Researcher: The target is the PPIase FKBP-type domain of mouse FKBP6, an inactive peptidyl-prolyl cis-trans isomerase. How can a minibinder cover a greasy helix while satisfying the charges and exposed strand backbone beside it?
Target sequence: DASVLVKYSGYLEHMDKPFDSNCFRKTPRLMKLGEDITLWGMELGLLSMRKGELARFLFKPAYAYGTLGCPPLIPPNATVLFEIELIDFL
Starting binder: GKPKLLFGMVLIKDENGELVGKVKYLEPLDDNPIPKDIFKKIKEEYQEYVKEAEEKYGDDEEAIEVALFKKLIEIFEEYGIEVEPELEYFN

Backbone model:
């Protein structure tokens, strides 16, 4: 499948600091759609975006880290906010 | 049953009515997964339309975003994904 080049920050619903981010790096992240993206919401969100788009997404747990979360940073049943910039398709 | 999801978008406008942002929402409404091979087909079809919409509407970013929102829902439904759409504006 196609790869995408992205910058992103992921936040818990009420937090000002991201639990994961590559926005402060000079190089965007390369991701393969349908292969190594661990969040279902991320895959759907990226599918909906245009090249150069900056968008924010609210992912309910089923589209994010589920009932298990990802301790210690992501609690069970967490809704997360992702700000995503799609730089390019490769 | 069919996969079912909420797909929402809020368009954010400034004091002059210019589009300055957007927020998209994705929420599963049931436990039926969307098959991955269908994702690839949806993305290809949608991205082809993106090019058409950008040509058609030019610099009218709001028109582009509304057209794309409606088109993606149409494509989801063509592939058996039931969508509850929500399109709102915030000033």
């Amino acid at each position: 499948d196609a790869s995408v080049l992205v910058k992103y920050s992921g936040y818990l619903e009420h937090m000002d600091k991201p639990f994961d981010s590559n926005c402060f790096r000079k190089t965007p992240r390369l991701m393969k759609l349908g292969e190594d993206i661990t969040l279902w919401g991320m895959e759907l969100g990226l599918l909906s975006m245009r090249k150069g788009e900056l968008a924010r997404f609210l992912f309910k747990p089923a589209y994010a880290y589920g009932t298990l979360g990802c301790p210690p940073l992501i609690p069970p049943n967490a809704t997360v906010l992702f700000e995503i910039e799609l730089i390019d398709f490769l | 049953g069919k996969p079912k999801l909420l797909f929402g978008m809020v368009l954010i406008k400034d004091e002059n009515g210019e589009l300055v942002g957007k927020v998209k929402y994705l929420e599963p409404l049931d436990d039926n997964p969307i098959p991955k091979d269908i994702f690839k087909k949806i993305k290809e079809e949608y991205q082809e339309y993106v090019k058409e919409a950008e040509e058609k509407y030019g610099d009218d970013e709001e028109a582009i975003e509304v057209a794309l929102f409606k088109k993606l829902i149409e494509i989801f439904e063509e592939y058996g994904i039931e969508v509850e759409p929500e399109l709102e504006y915030f000033n």

Modeller: The binder lays its second strand along the target's strand and sets two helices alongside. Every structure and effect here is a computed prediction, with no binding measurements behind it. Each mutant is compared with the parent sequence, the best design so far.

Researcher: Binder L5, in the first strand, grazes target Y63. What does L5→E do?

Modeller: It is expected to hurt badly, leaving no reliable pose. A charge may be hard to accommodate in a position that probably supports the fold.

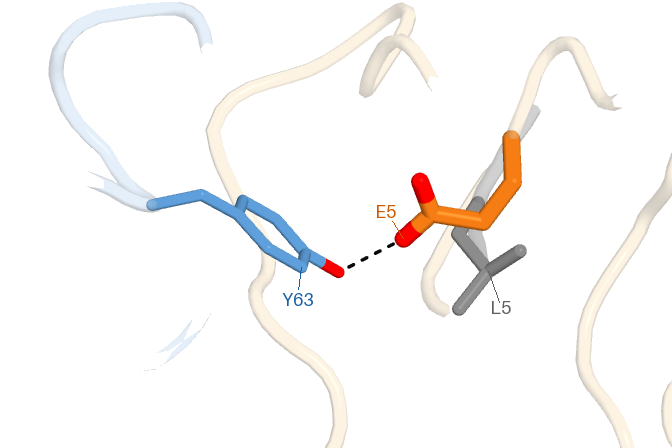
L5→E near target Y63, with the old side chain gray, the new one orange and target residues blue. These views use one predicted model apiece and draw its polar contacts as dashes; the description keeps to bonds found in a majority of the models.

Researcher: And the uncharged L5→N?

Modeller: The predicted effect is negative, though less severe. N5 hydrogen-bonds to target Y63, but apparently that cannot replace leucine's hydrophobic bulk.

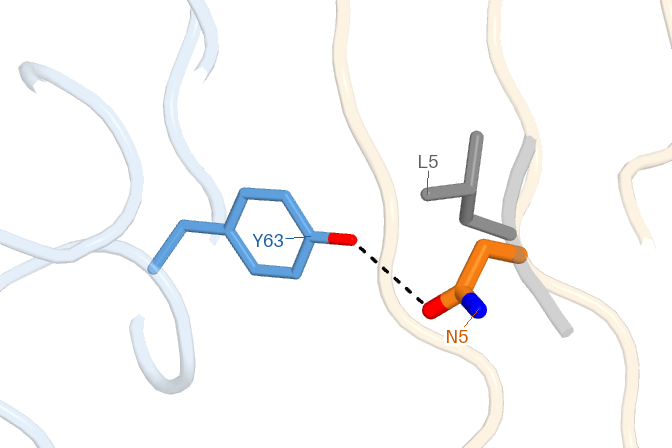
L5→N beside target Y63.

Researcher: Binder L68, in the second helix, rests against target R50. What about L68→K?

Modeller: The predicted effect is strongly negative. No dependable pose emerges, perhaps because lysine brings a positive charge next to the arginine.

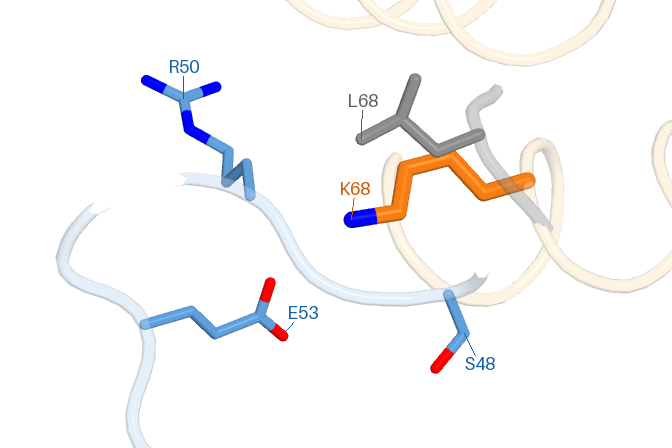
L68→K with target S48, R50 and E53.

Researcher: What if that leucine shrinks, with L68→S?

Modeller: That is expected to hurt. S68 makes no lasting target contact. Both substitutions suggest that a sizeable nonpolar side chain suits this spot.

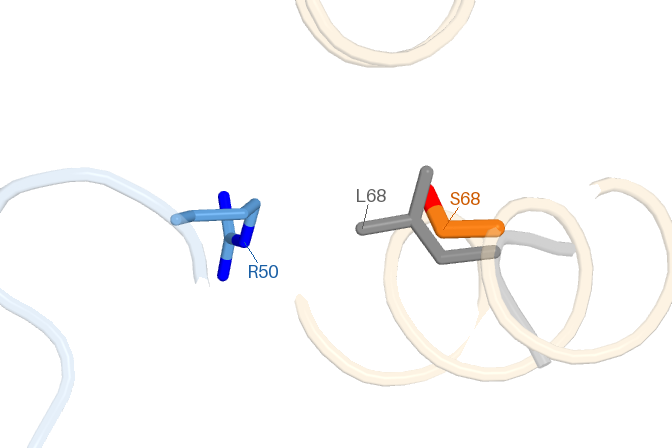
L68→S near target R50.

Researcher: In the first helix, binder Y46 touches target S48 and hydrogen-bonds to its backbone. How does Y46→S fare?

Modeller: The predicted effect is negative. Serine only brushes target L47, and binder L72 loses hold of that leucine. Keeping a hydroxyl seems insufficient without the ring's reach.

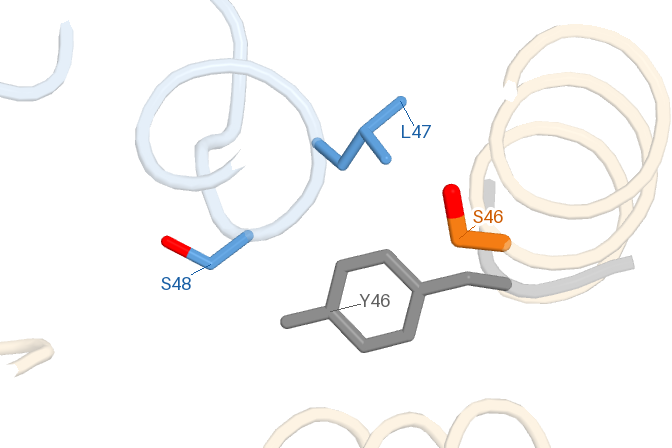
Y46→S with target L47 and S48.

Researcher: Binder F69, in the second helix, has no consistent target contact. Does F69→V matter?

Modeller: It is expected to hurt. Valine also stays clear, yet binder Y46 loses its hydrogen bond and binder I42 leaves target L47. The ring may brace the helices internally.

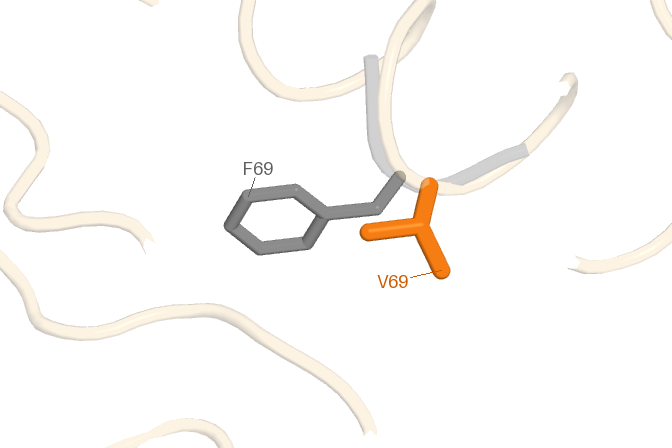
F69→V, with no target residue close enough to draw.

Researcher: Binder F7, in the first strand, lightly touches target S48. What happens with F7→R?

Modeller: A large negative effect is predicted. Arginine keeps the faint contact, but binder Y46 and Q47 lose their hydrogen bonds to the target backbone. The charge plausibly disturbs the core beneath them.

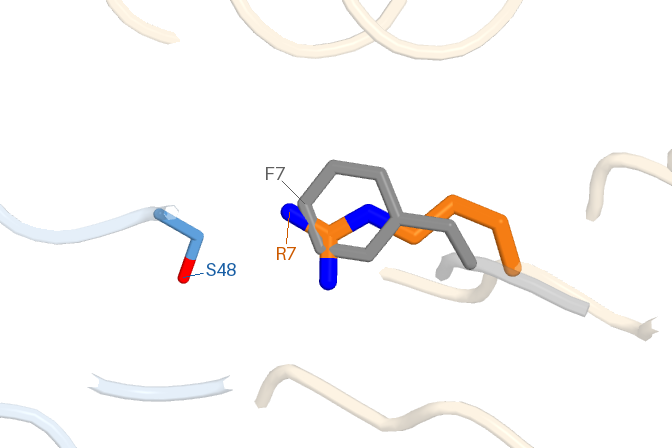
F7→R near target S48.

Researcher: Binder I34 sits in a loop against target L44. What about I34→V?

Modeller: The predicted effect is neutral, so the parent sequence stays. V34 loses that contact while its backbone hydrogen-bonds to target W40, possibly an even trade.

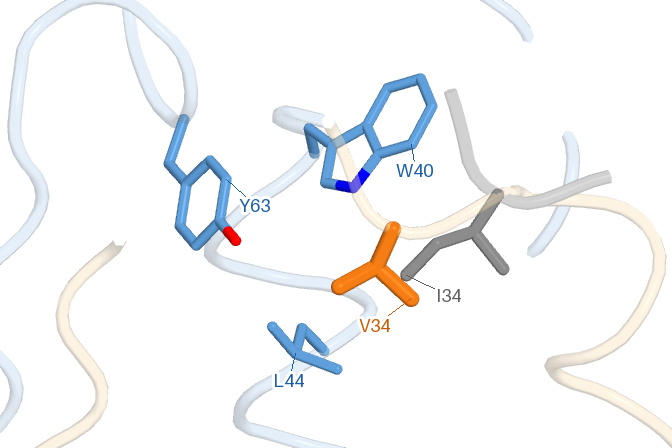
I34→V with target W40, L44 and Y63.

Researcher: Binder E54, in the first helix, forms a salt bridge with target R50. How does E54→Y compare?

Modeller: It is expected to hurt. Tyrosine touches and hydrogen-bonds to that arginine, but probably cannot make up for the missing charge.

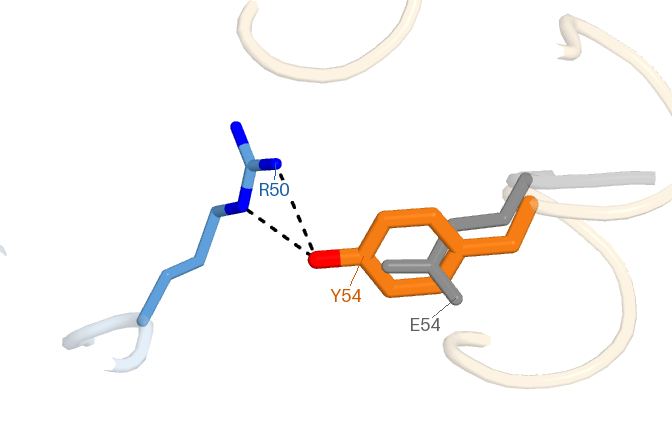
E54→Y beside target R50, with the old binder laid onto the new pose.

Researcher: In the first helix, binder F39 covers target W40, E43, L44 and L47. What does F39→E do?

Modeller: Little change is predicted, and the substitution is not kept. E39 retains target L44 but sits near the like-charged target E43. A new salt bridge from binder K36 to that glutamate may compensate.

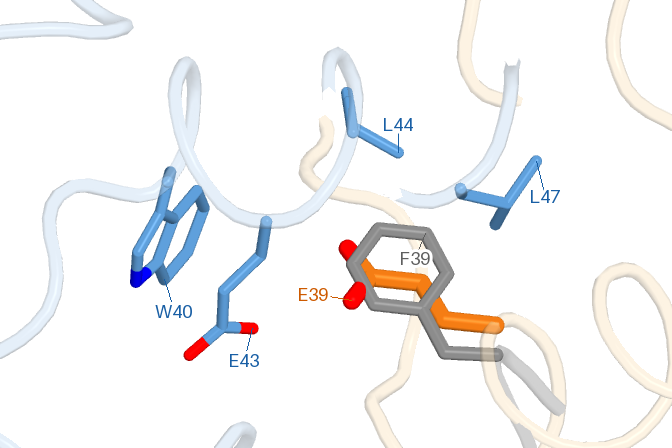
F39→E among target W40, E43, L44 and L47.

Researcher: Binder K24, in the second strand, pairs its backbone with target R56 and L58. It also bridges to target E53, touches F57 and hydrogen-bonds to the S48 backbone. What about K24→V?

Modeller: This is expected to hurt greatly. The complex has no trustworthy pose. Valine suits strands, but cannot supply lysine's polar interactions.

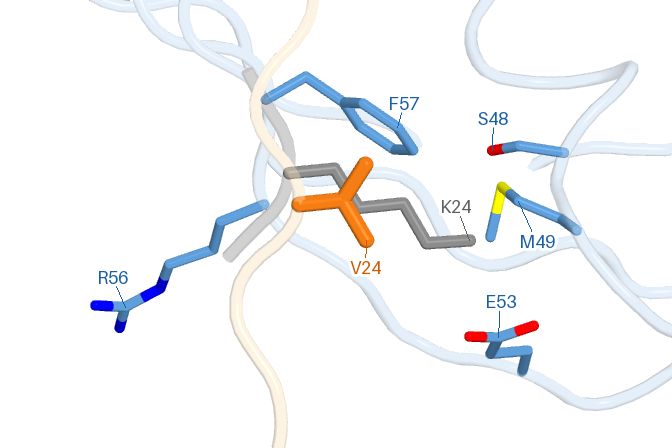
K24→V with target S48, E53, R56 and F57.

Researcher: Further along that strand, binder P28 meets target A62 and Y63. How does P28→F do?

Modeller: The predicted effect is negative. F28 contacts target L44, F59 and Y63 and pairs its backbone with target L58. However, binder L26, I42 and K43 lose contacts, so the ring may displace its neighbours.

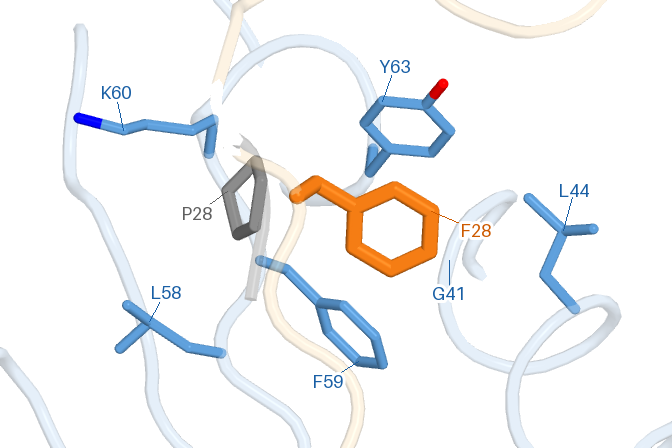
P28→F with target L44, L58, F59 and Y63, the old binder laid onto the new pose.

Researcher: Returning to the lysine that bridges to target E53, what about K24→L?

Modeller: Again the predicted effect is strongly negative, with no credible pose. Leucine is longer than valine, which suggests that both mutants lack the charged tip more than the bulk.

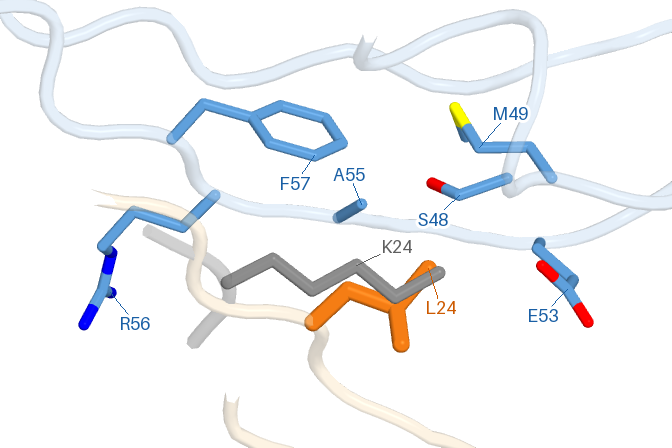
K24→L with target S48, E53, R56 and F57.

Researcher: Binder E27, in the second strand, makes a salt bridge with target K60. What follows from E27→N?

Modeller: Expect it to hurt. Asparagine touches target Y63 instead, and binder L26 leaves target F59. The charge pair may help position the strand in this pose.

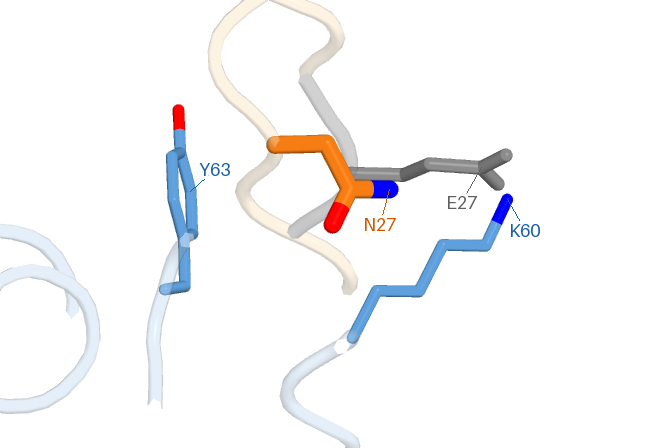
E27→N with target K60 and Y63.

Researcher: E54→D keeps the charge that pairs with target R50. What is the effect?

Modeller: It is predicted to be negative. The shorter aspartate scarcely reaches the arginine, and the bridge disappears. Taken with tyrosine, this suggests that charge and length both matter.

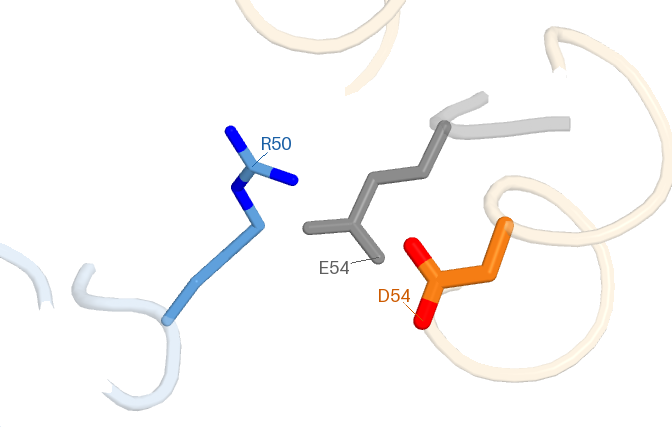
E54→D near target R50.

Researcher: Binder K43, in the first helix, lies against target L33, L47 and F89. What does K43→R do?

Modeller: It is expected to help, and this mutant becomes the parent sequence. Arginine keeps target L33 and L47, gives up F89, touches A2 and forms a salt bridge with D1. Its longer reach and broad charged group probably allow that pairing.

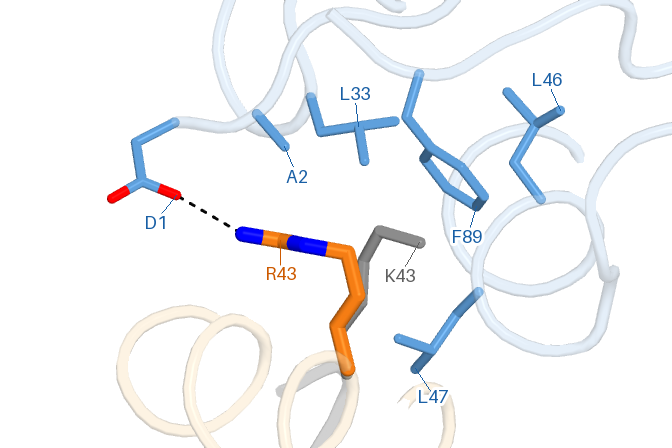
K43→R with target D1, A2, L33, L47 and F89.

Researcher: On that background, what about P28→T, at the proline that started beside target A62 and Y63?

Modeller: The predicted effect is strongly positive, so it joins K43→R in the parent sequence. T28 touches target Y63 and pairs its backbone with target L58, while its side chain hydrogen-bonds to the backbone of target L58 and K60. Strand contacts shift too, with binder Y25 replacing V23 against target R56. Phenylalanine also supplied the backbone NH that proline lacks, so threonine's small size and hydroxyl likely make the difference.

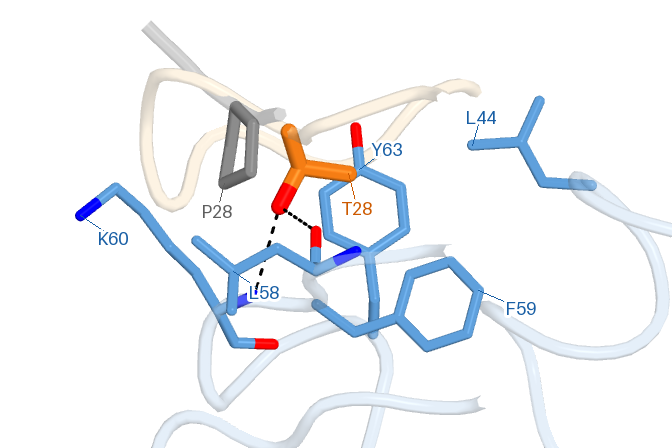
P28→T with target L58, K60 and Y63, the old binder laid onto the new pose.

Researcher: Binder L29, in the following loop, skims target K60. How does L29→I fare?

Modeller: No real change is expected, and leucine stays. Isoleucine makes the same glancing contact, and binder D31 now touches that lysine. This edge seems to accept either shape.

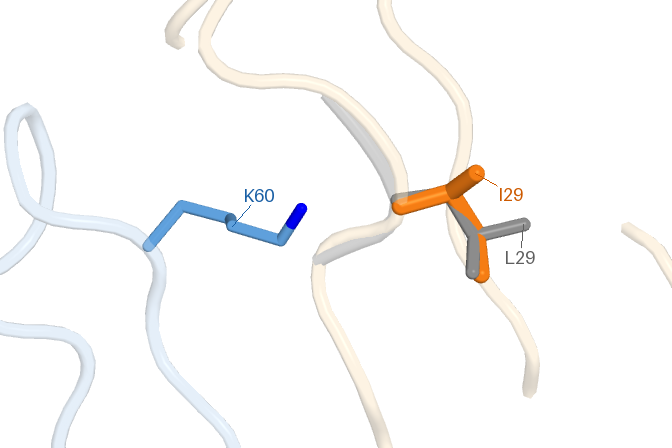
L29→I near target K60.

Researcher: Which design comes out best overall?

Modeller: The one carrying K43→R + P28→T, which is predicted to be far better than the start and has a confidently modelled interface.
Final binder: GKPKLLFGMVLIKDENGELVGKVKYLETLDDNPIPKDIFKKIREEYQEYVKEAEEKYGDDEEAIEVALFKKLIEIFEEYGIEVEPELEYFN

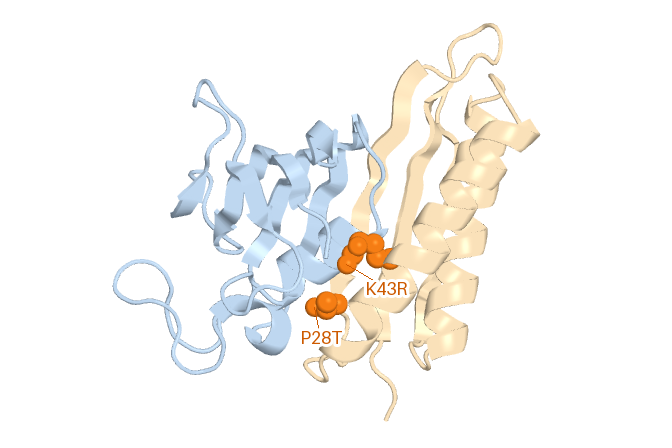
The final complex, with the target pale blue, the binder pale orange and the changed side chains as orange spheres.

Researcher: So what does this target want from a binder?

Modeller: The predictions favor a strand paired with target R56 and L58, with lysine at binder 24 for target E53 and a small hydrogen-bonding threonine at binder 28. Target R50 is best served by acidic neighbours, including a full-length glutamate at binder 54, and by leucine at binder 68. Tyrosine at binder 46 covers target S48, while binder L26, I34, F39, I42 and F76 cover target L44 and L47, with some tolerance at 34 and 39.

Arginine is favored at binder 43, although its bridge to target D1 is absent from the final model, as is the bridge from binder E27 to target K60. The predictions argue against a nonpolar residue at binder 24, a bulky ring at 28 and lysine at 68. They also discourage polar or smaller replacements for binder L5, F7 and F69, which hardly meet the target but probably hold the interface in shape.